User: The target is a DUF2508 family protein from Eubacteriales, and the sequence may be only one domain of it.
Target sequence: MKIKDAAPVQDSRKQQLLEDIARTKSALDRAYSNFENVIDPDLIDSSIYELQSIQMRYRFLLRQASLLEESS
Starting binder, the first baseline: SAIEVLKEVIELLKSLYENIKSKEEIIKAIRRRIEEIEEELEEDDDQIEMIIVLLKKLVKEIEKAHDDESIKNALRFYVYVFRRMLEIELELLQ

The predicted pose of the binder on its target:
Amino acid sequence: MKIKDAAPVQDSRKQQLLEDIARTKSALDRAYSNFENVIDPDLIDSSIYELQSIQMRYRFLLRQASLLEESS
Amino acid sequence: SAIEVLKEVIELLKSLYENIKSKEEIIKAIRRRIEEIEEELEEDDDQIEMIIVLLKKLVKEIEKAHDDESIKNALRFYVYVFRRMLEIELELLQ
């Protein structure tokens, strides 16, 4: 694994947070789209739990980003 | 609360499923409910945001529908989804 250009620790933490937000948002969008393709009604609960988990993580990451902006 | 919003949404969609209404009337009723939920939202709530997103997806599916059967199938599917969400929330209280 190659390390990118050297960045200050603070910049690396912020960049990782932004990447996590983007990745989590993409996962959330895909999870919502998967509802349209659910064939088995018994899998609806699994899909709901997945959405809840991703939504909670997304909101947590947005809160962390907000806190980072306030401390700057 | 998310439980109260889910109960109200389920009753609305059941009513729309059971009554003879035009596609446009169904879409308008759901959009009005979305706006009411958004106005009542005082702070971020993950469950209510999920409900809003799912209702918006239902509206888009109904807009694309070409016949009454497709509209009824969409309404039935989302009633089932919201009922499952309600049951999951109620189980956490017990």

Reply: Both the structures and the verdicts on binding here come from computation, not from measurement.

User: Trial 1 makes two replacements in the binder, D46Y/R84N. What do the old residues do?

Reply: D46, on the binder's third helix, packs against the target's Q55 and R59 and forms a salt bridge with R59. R84, on the fourth helix, lies against the target's I44 and pairs with D45 in another salt bridge.

The double replacement is predicted to be strongly damaging, so the baseline stays as it was. The model no longer places the binder with confidence, which leaves no new contacts to read. A likely reason is lost charge, since neither tyrosine nor asparagine can form the old salt bridges, but the pair doesn't show which loss matters more.

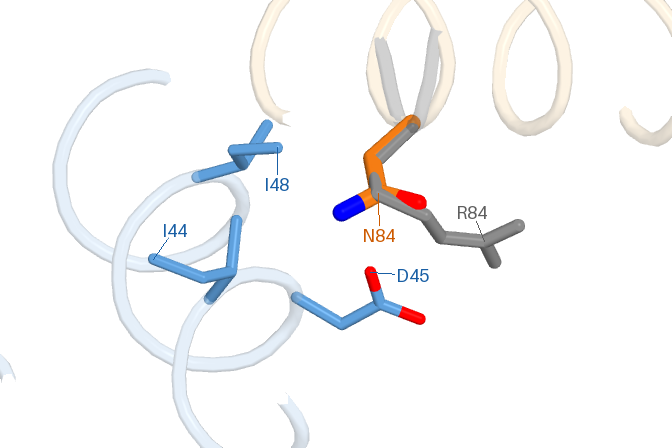
R84N, laid onto the earlier design's pose, near target residues I44, D45 and I48, with the old side chain gray, the new one orange and the target's residues blue. The close-ups each come from a single predicted structure, whose polar contacts are dashed; only those that persist from model to model count as bonds in the text.

User: Trial 2 returns to the baseline and tries D46V/M50I. D46 has the contacts you just gave. What about M50?

Reply: M50 sits one helical turn further along the third helix and packs on the target's L51 and Q52.

Together, the two are predicted to be advantageous, and they are carried into a new baseline. V46 loses the salt bridge but rests on the target's Q55, M56 and R59, while I50 keeps L51 and Q52 and adds Q55. Compact, greasy side chains probably suit this stretch, though the credit can't be divided between them.

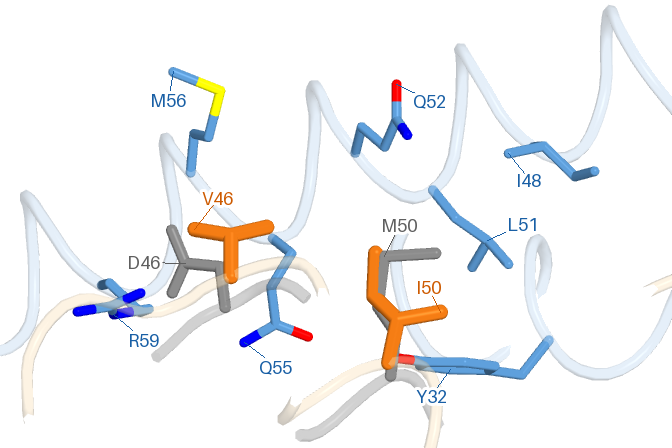
D46V and M50I beside target residues Y32, I48, L51, Q52, Q55, M56 and R59.

User: In trial 3 the replacements are K57Y/Y78I. Does either old residue matter at the interface?

Reply: K57, on the third helix, packs on the target's Y32 and E36 and has a salt bridge with E36. Y78, on the fourth, only grazes F35.

This pair is predicted to be strongly damaging, and the baseline is kept. The binder shifts in the model: Y57 is left with a faint touch on E36, I78 has no lasting contact, and L54 loses F35, although V81 gains I48. Tyrosine's bulk at 57 may fit poorly, but the effect of Y78I can't be separated from it.

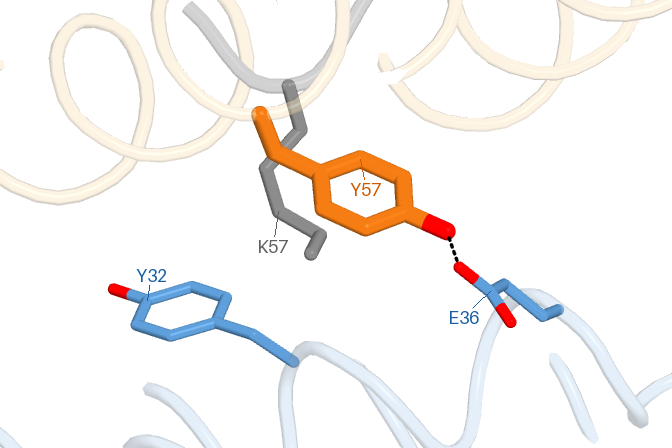
K57Y beside target residues Y32 and E36.

User: Trial 4 is R84T/E91S. R84 still has I44 and D45, so what does E91 do?

Reply: E91, near the end of the fourth helix, has no steady contact with the target.

The combination is predicted to be severely damaging, and it isn't carried forward. No confident placement of the binder emerges. Threonine is shorter than arginine and uncharged, so losing the partner for the target's D45 is the likelier cause, given that E91 touches nothing to begin with.

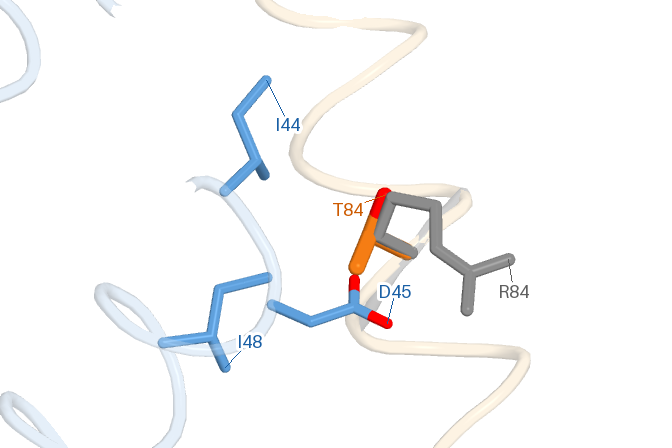
R84T, laid onto the earlier design's pose, near target residues I44, D45 and I48.

User: Trial 5 keeps the focus on the fourth helix with V81L/R84Q. What does V81 touch?

Reply: In the current baseline V81 packs on the target's F35 and I44, next to R84's contacts with I44 and D45.

The prediction is again strongly damaging, and the baseline doesn't change. With the binder's position uncertain, the new contacts can't be described. Glutamine is polar but carries no charge, so it can't replace the salt bridge to D45. Leucine's extra size at 81 could also contribute.

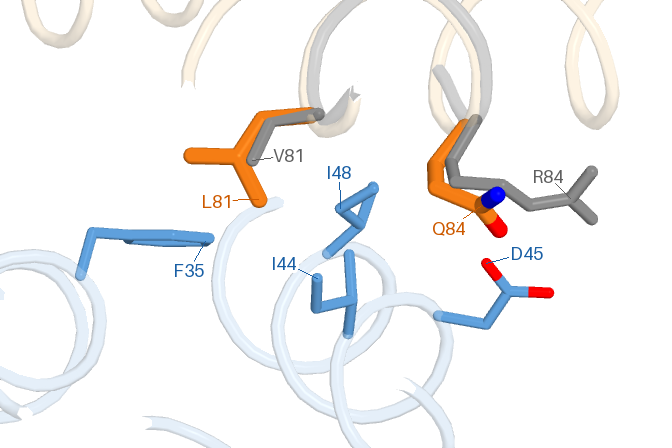
V81L and R84Q, laid onto the earlier design's pose, near target residues F35, I44, D45 and I48.

User: Trial 6 is F77I/I88W, which puts a smaller side chain at one end of the fourth helix's contact face and a larger one at the other. What is there now?

Reply: F77 packs on the target's F35 and I39. I88 packs on D45, I48 and Y49.

Those replacements are predicted to be highly damaging, and the baseline stands. The model can't settle on a pose. Size is a plausible reason at both positions, because isoleucine fills less space than phenylalanine and tryptophan needs much more than isoleucine. Which one does the harm is unresolved.

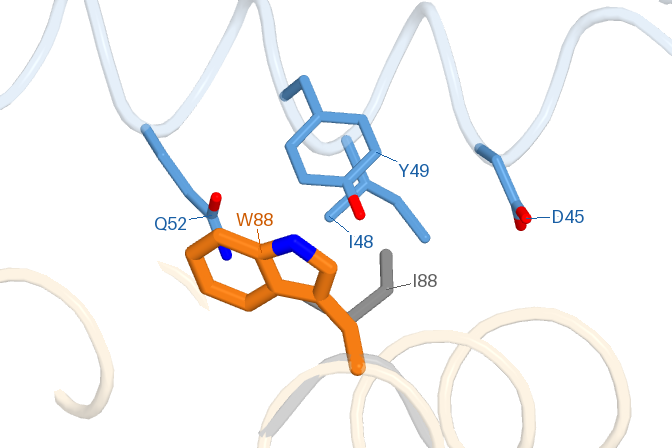
I88W, laid onto the earlier design's pose, near target residues D45, I48, Y49 and Q52.

User: Trial 7 tries L54W/R84I. What does L54 contribute?

Reply: L54, on the third helix, packs on the target's Y32 and F35. R84 has its usual packing on I44 and salt bridge with D45.

The result is predicted to be strongly damaging, so neither replacement is kept, and the binder again has no reliable placement. Isoleucine could still offer a greasy surface to I44 but has no charge for D45, which suggests that grease alone isn't enough at 84. Tryptophan's bulk at 54 may add to the problem.

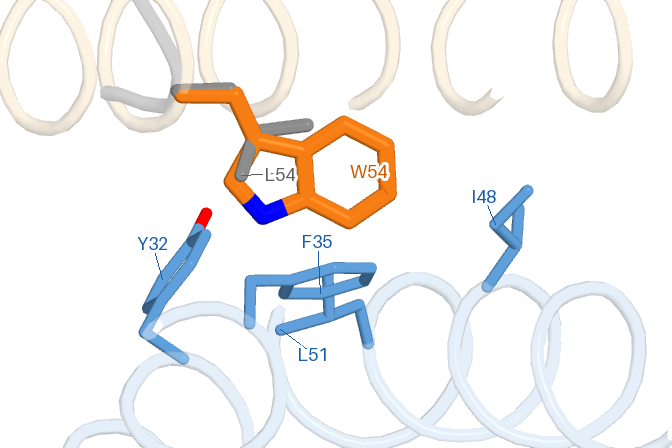
L54W, laid onto the earlier design's pose, near target residues Y32, F35, I48 and L51.

User: Trial 8 brings back K57Y, this time with Q47Y. What does Q47 do?

Reply: Q47, near the start of the third helix, packs on the target's Q52 and hydrogen-bonds to it. K57 still packs on Y32 and E36 and has its salt bridge with E36.

The pair is predicted to be damaging, though less so than the trial that joined K57Y to Y78I, and the baseline is retained. Y47 packs on Q52 and M56 but loses the hydrogen bond. Y57 keeps Y32 and E36 without the salt bridge. Two polar interactions disappear, and the added aromatic surface doesn't seem to make up for them.

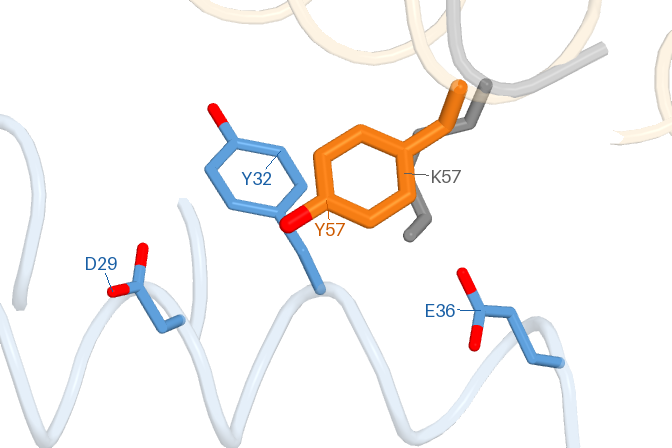
K57Y beside target residues D29, Y32 and E36.

User: Trial 9 is E49T/E61Q, so two acidic residues on the third helix become uncharged. What do they touch?

Reply: E49 hydrogen-bonds to the target's Q55. E61 has no steady contact.

Together they are predicted to be advantageous and become part of the baseline. The contacts don't explain the gain: T49 only brushes Y32 and Q55, the hydrogen bond is gone, and Q61 still has no steady partner. The fair reading is that neither acid is needed here.

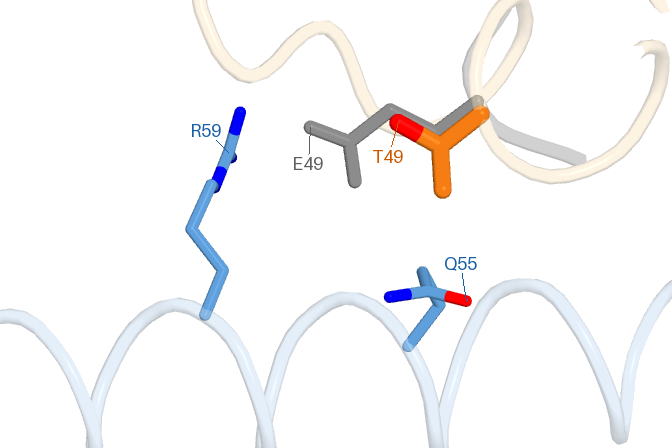
E49T beside target residues Q55 and R59.

User: Trial 10 starts from that new baseline with R84E/E89V. What is E89's role?

Reply: A small one: it lightly touches the target's Q52. R84 still packs on I44 and pairs with D45.

The double replacement is predicted to be strongly damaging and is dropped, with no trustworthy pose for the binder. R84E reverses the charge, setting an acid near the target's acidic D45, where repulsion is expected. E89V is a less obvious suspect but isn't tested alone.

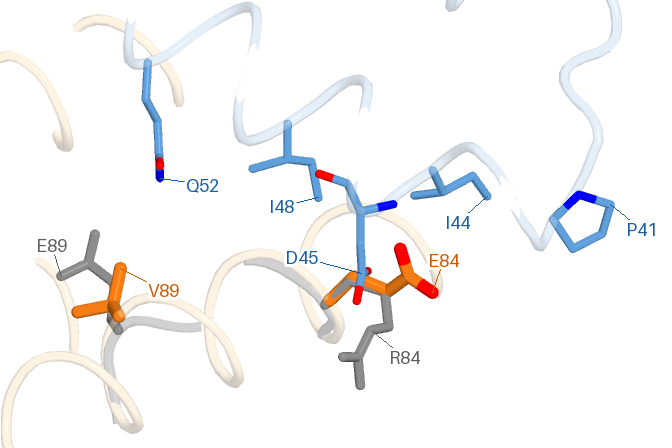
R84E and E89V, laid onto the earlier design's pose, near target residues P41, I44, D45, I48 and Q52.

User: Trial 11 returns to 57 and 78, now with K57I/Y78F. What do the old residues touch in this baseline?

Reply: K57 packs on the target's Y32 and has a salt bridge with E36. Y78 just reaches F35.

This pair is predicted to be advantageous, and both replacements go into the baseline. I57 packs on Y32 and E36, F78 touches F35 as lightly as before, L54 adds L51, and Q61 now packs on E36. The salt bridge is lost here too, so its loss alone can't explain why K57Y fares badly. A compact aliphatic side chain probably fits beside Y32 better than a bulky aromatic one.

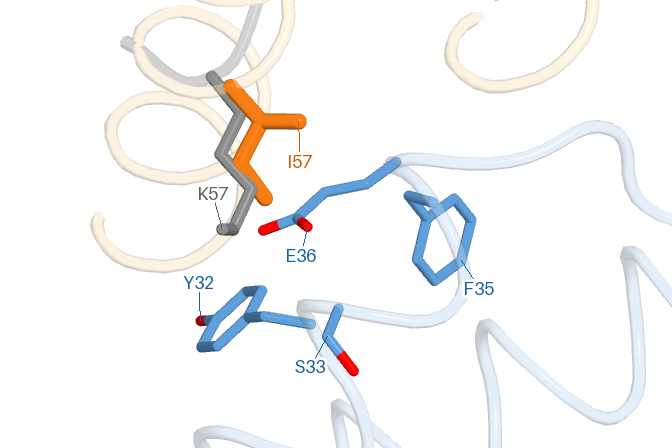
K57I beside target residues Y32, S33, F35 and E36.

User: Trial 12 makes two greasy-for-greasy swaps, L54I/F78M. What is at stake?

Reply: L54 now packs on the target's Y32, F35 and L51, while F78 makes only its light contact with F35.

The swaps are predicted to be neutral, so the baseline isn't replaced. I54 keeps Y32 and F35 but loses L51, and M78 touches F35 much as F78 does. Nearby, I57 gains F35, while F77 trades F35 for V38. Similar size and greasiness probably account for the small net effect.

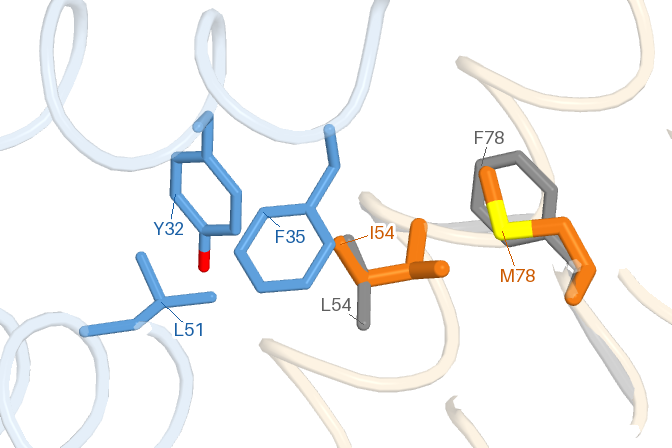
L54I and F78M beside target residues Y32, F35 and L51.

User: Trial 13 is also conservative: D44E/I88L. What does D44 do?

Reply: D44 lies in the loop before the third helix. Its backbone hydrogen-bonds to the target's R59, and the residue also packs on R59 and forms a salt bridge with R63. I88 packs on I48 and Y49.

The pair is predicted to be tolerated, with no real change, and the baseline remains. E44 keeps both contacts with R59 but not the salt bridge with R63. L88 holds I48 and Y49 and adds D45. Each replacement preserves the character of the old side chain, acidic or greasy, which may be why little changes.

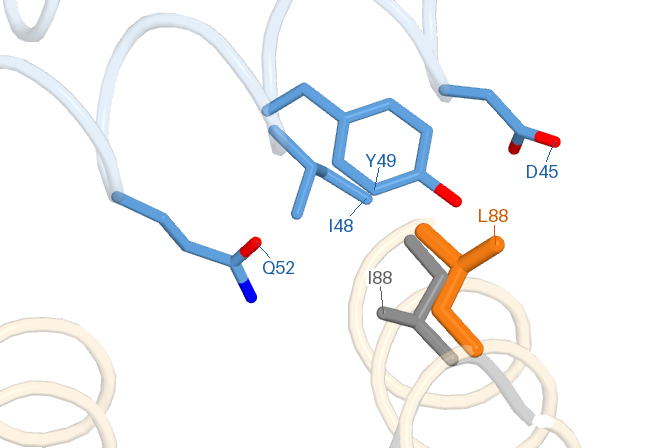
I88L beside target residues D45, I48, Y49 and Q52.

User: Trial 14 removes the acid altogether and puts a proline in the fourth helix: D44A/V81P. What does V81 touch now?

Reply: V81 packs on the target's F35. D44 has the contacts with R59 and R63 just described.

This one is predicted to be damaging, and the baseline is unchanged. A44 keeps only the backbone hydrogen bond to R59. P81 still packs on F35, and T49 gains Q55, but L54 loses L51, Q61 loses E36 and F77 loses F35. Proline fits poorly inside a helix, which could explain some of the wider losses, while the missing acid may also count.

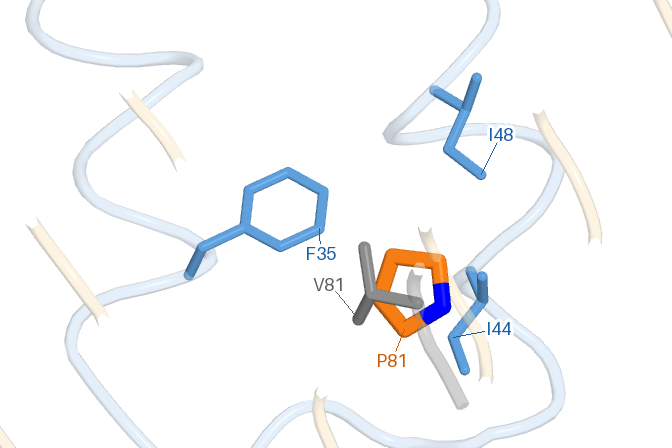
V81P beside target residues F35, I44 and I48.

User: Trial 15 is F77S/R84E. Do the old residues still make the same contacts?

Reply: Yes. F77 packs on the target's F35 and I39, and R84 packs on I44 with its salt bridge to D45.

The prediction is strongly damaging, and the baseline holds. The model gives no dependable pose. Serine is small and polar where phenylalanine fills a greasy site, and glutamate again brings the wrong charge towards D45. Either could be enough, but the trial doesn't separate them.

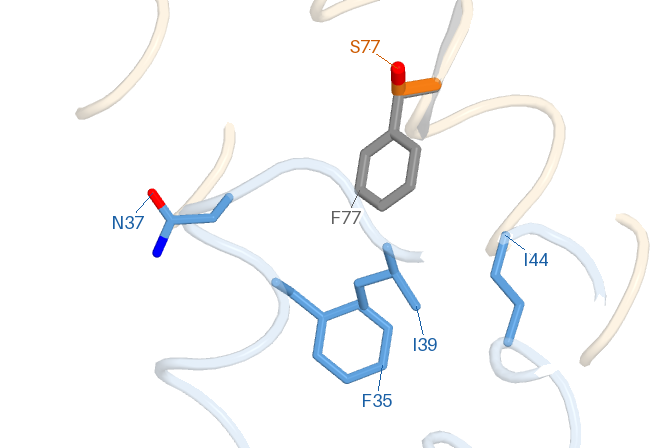
F77S, laid onto the earlier design's pose, near target residues F35, N37, I39 and I44.

User: Trial 16 is D44A/R84F. What happens with an aromatic side chain at 84?

Reply: The old R84 packs on the target's I44 and pairs with D45, while D44 contacts R59 and R63.

The replacements are predicted to be strongly damaging and aren't adopted. The binder's placement is again uncertain. Phenylalanine is large and greasy but can't offer D45 a positive charge, and alanine removes the acid at 44, so lost charge is a reasonable inference for both.

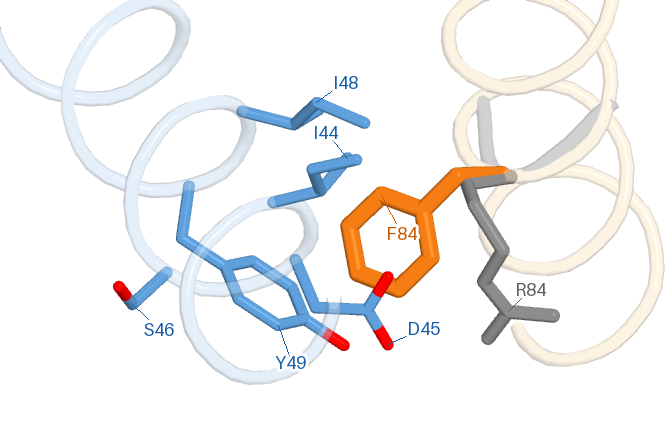
R84F, laid onto the earlier design's pose, near target residues I44, D45, S46, I48 and Y49.

User: Which design is the overall best?

Reply: It is the baseline set by K57I/Y78F, which also carries D46V/M50I and E49T/E61Q. It is predicted to bind far better than the starting design, and its modelled interface is confident.
Final binder sequence: SAIEVLKEVIELLKSLYENIKSKEEIIKAIRRRIEEIEEELEEDDVQITIIIVLLKILVKQIEKAHDDESIKNALRFFVYVFRRMLEIELELLQ

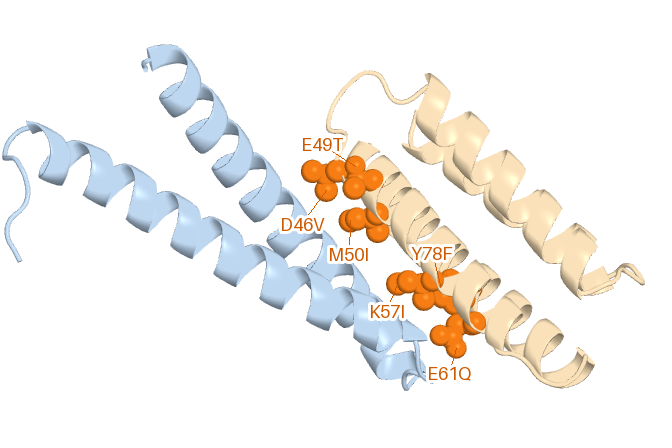
The whole final complex, with the target pale blue, the binder pale orange and the side chains that differ from the start shown as orange spheres.

User: So what does this target want from a binder?

Reply: The predictions favor two binder helices with a greasy face and a few well-placed charges.

On the third helix, they favor compact aliphatic side chains: V46 by Q55, M56 and R59; I50 by Y32, L51, Q52 and Q55; and I57 by Y32 and E36. Leucine or isoleucine seems to serve at 54, against Y32 and F35. Tyrosine at 46, 47 or 57 and tryptophan at 54 appear only in damaging combinations, so bulky aromatics are best avoided there.

On the fourth helix, F77 seems worth keeping against F35 and I39, since both isoleucine and serine appear in strongly damaging pairs. At 88, isoleucine or leucine suits I48 and Y49, while tryptophan is a risk. V81 is best left alone, because leucine and proline both come with losses.

Charge matters most clearly at R84, beside I44 and D45. Asparagine, threonine, glutamine, isoleucine, glutamate and phenylalanine all appear in strongly damaging trials. Each has a companion replacement, so the proof isn't clean, but the pattern favors keeping arginine. An acid at 44, near R59 and R63, also looks useful: glutamate is tolerated, while alanine appears only in damaging pairs.

Not every polar contact deserves protection. The salt bridges from D46 and K57 and the hydrogen bond from E49 are all lost in replacements that are predicted, as pairs, to be advantageous.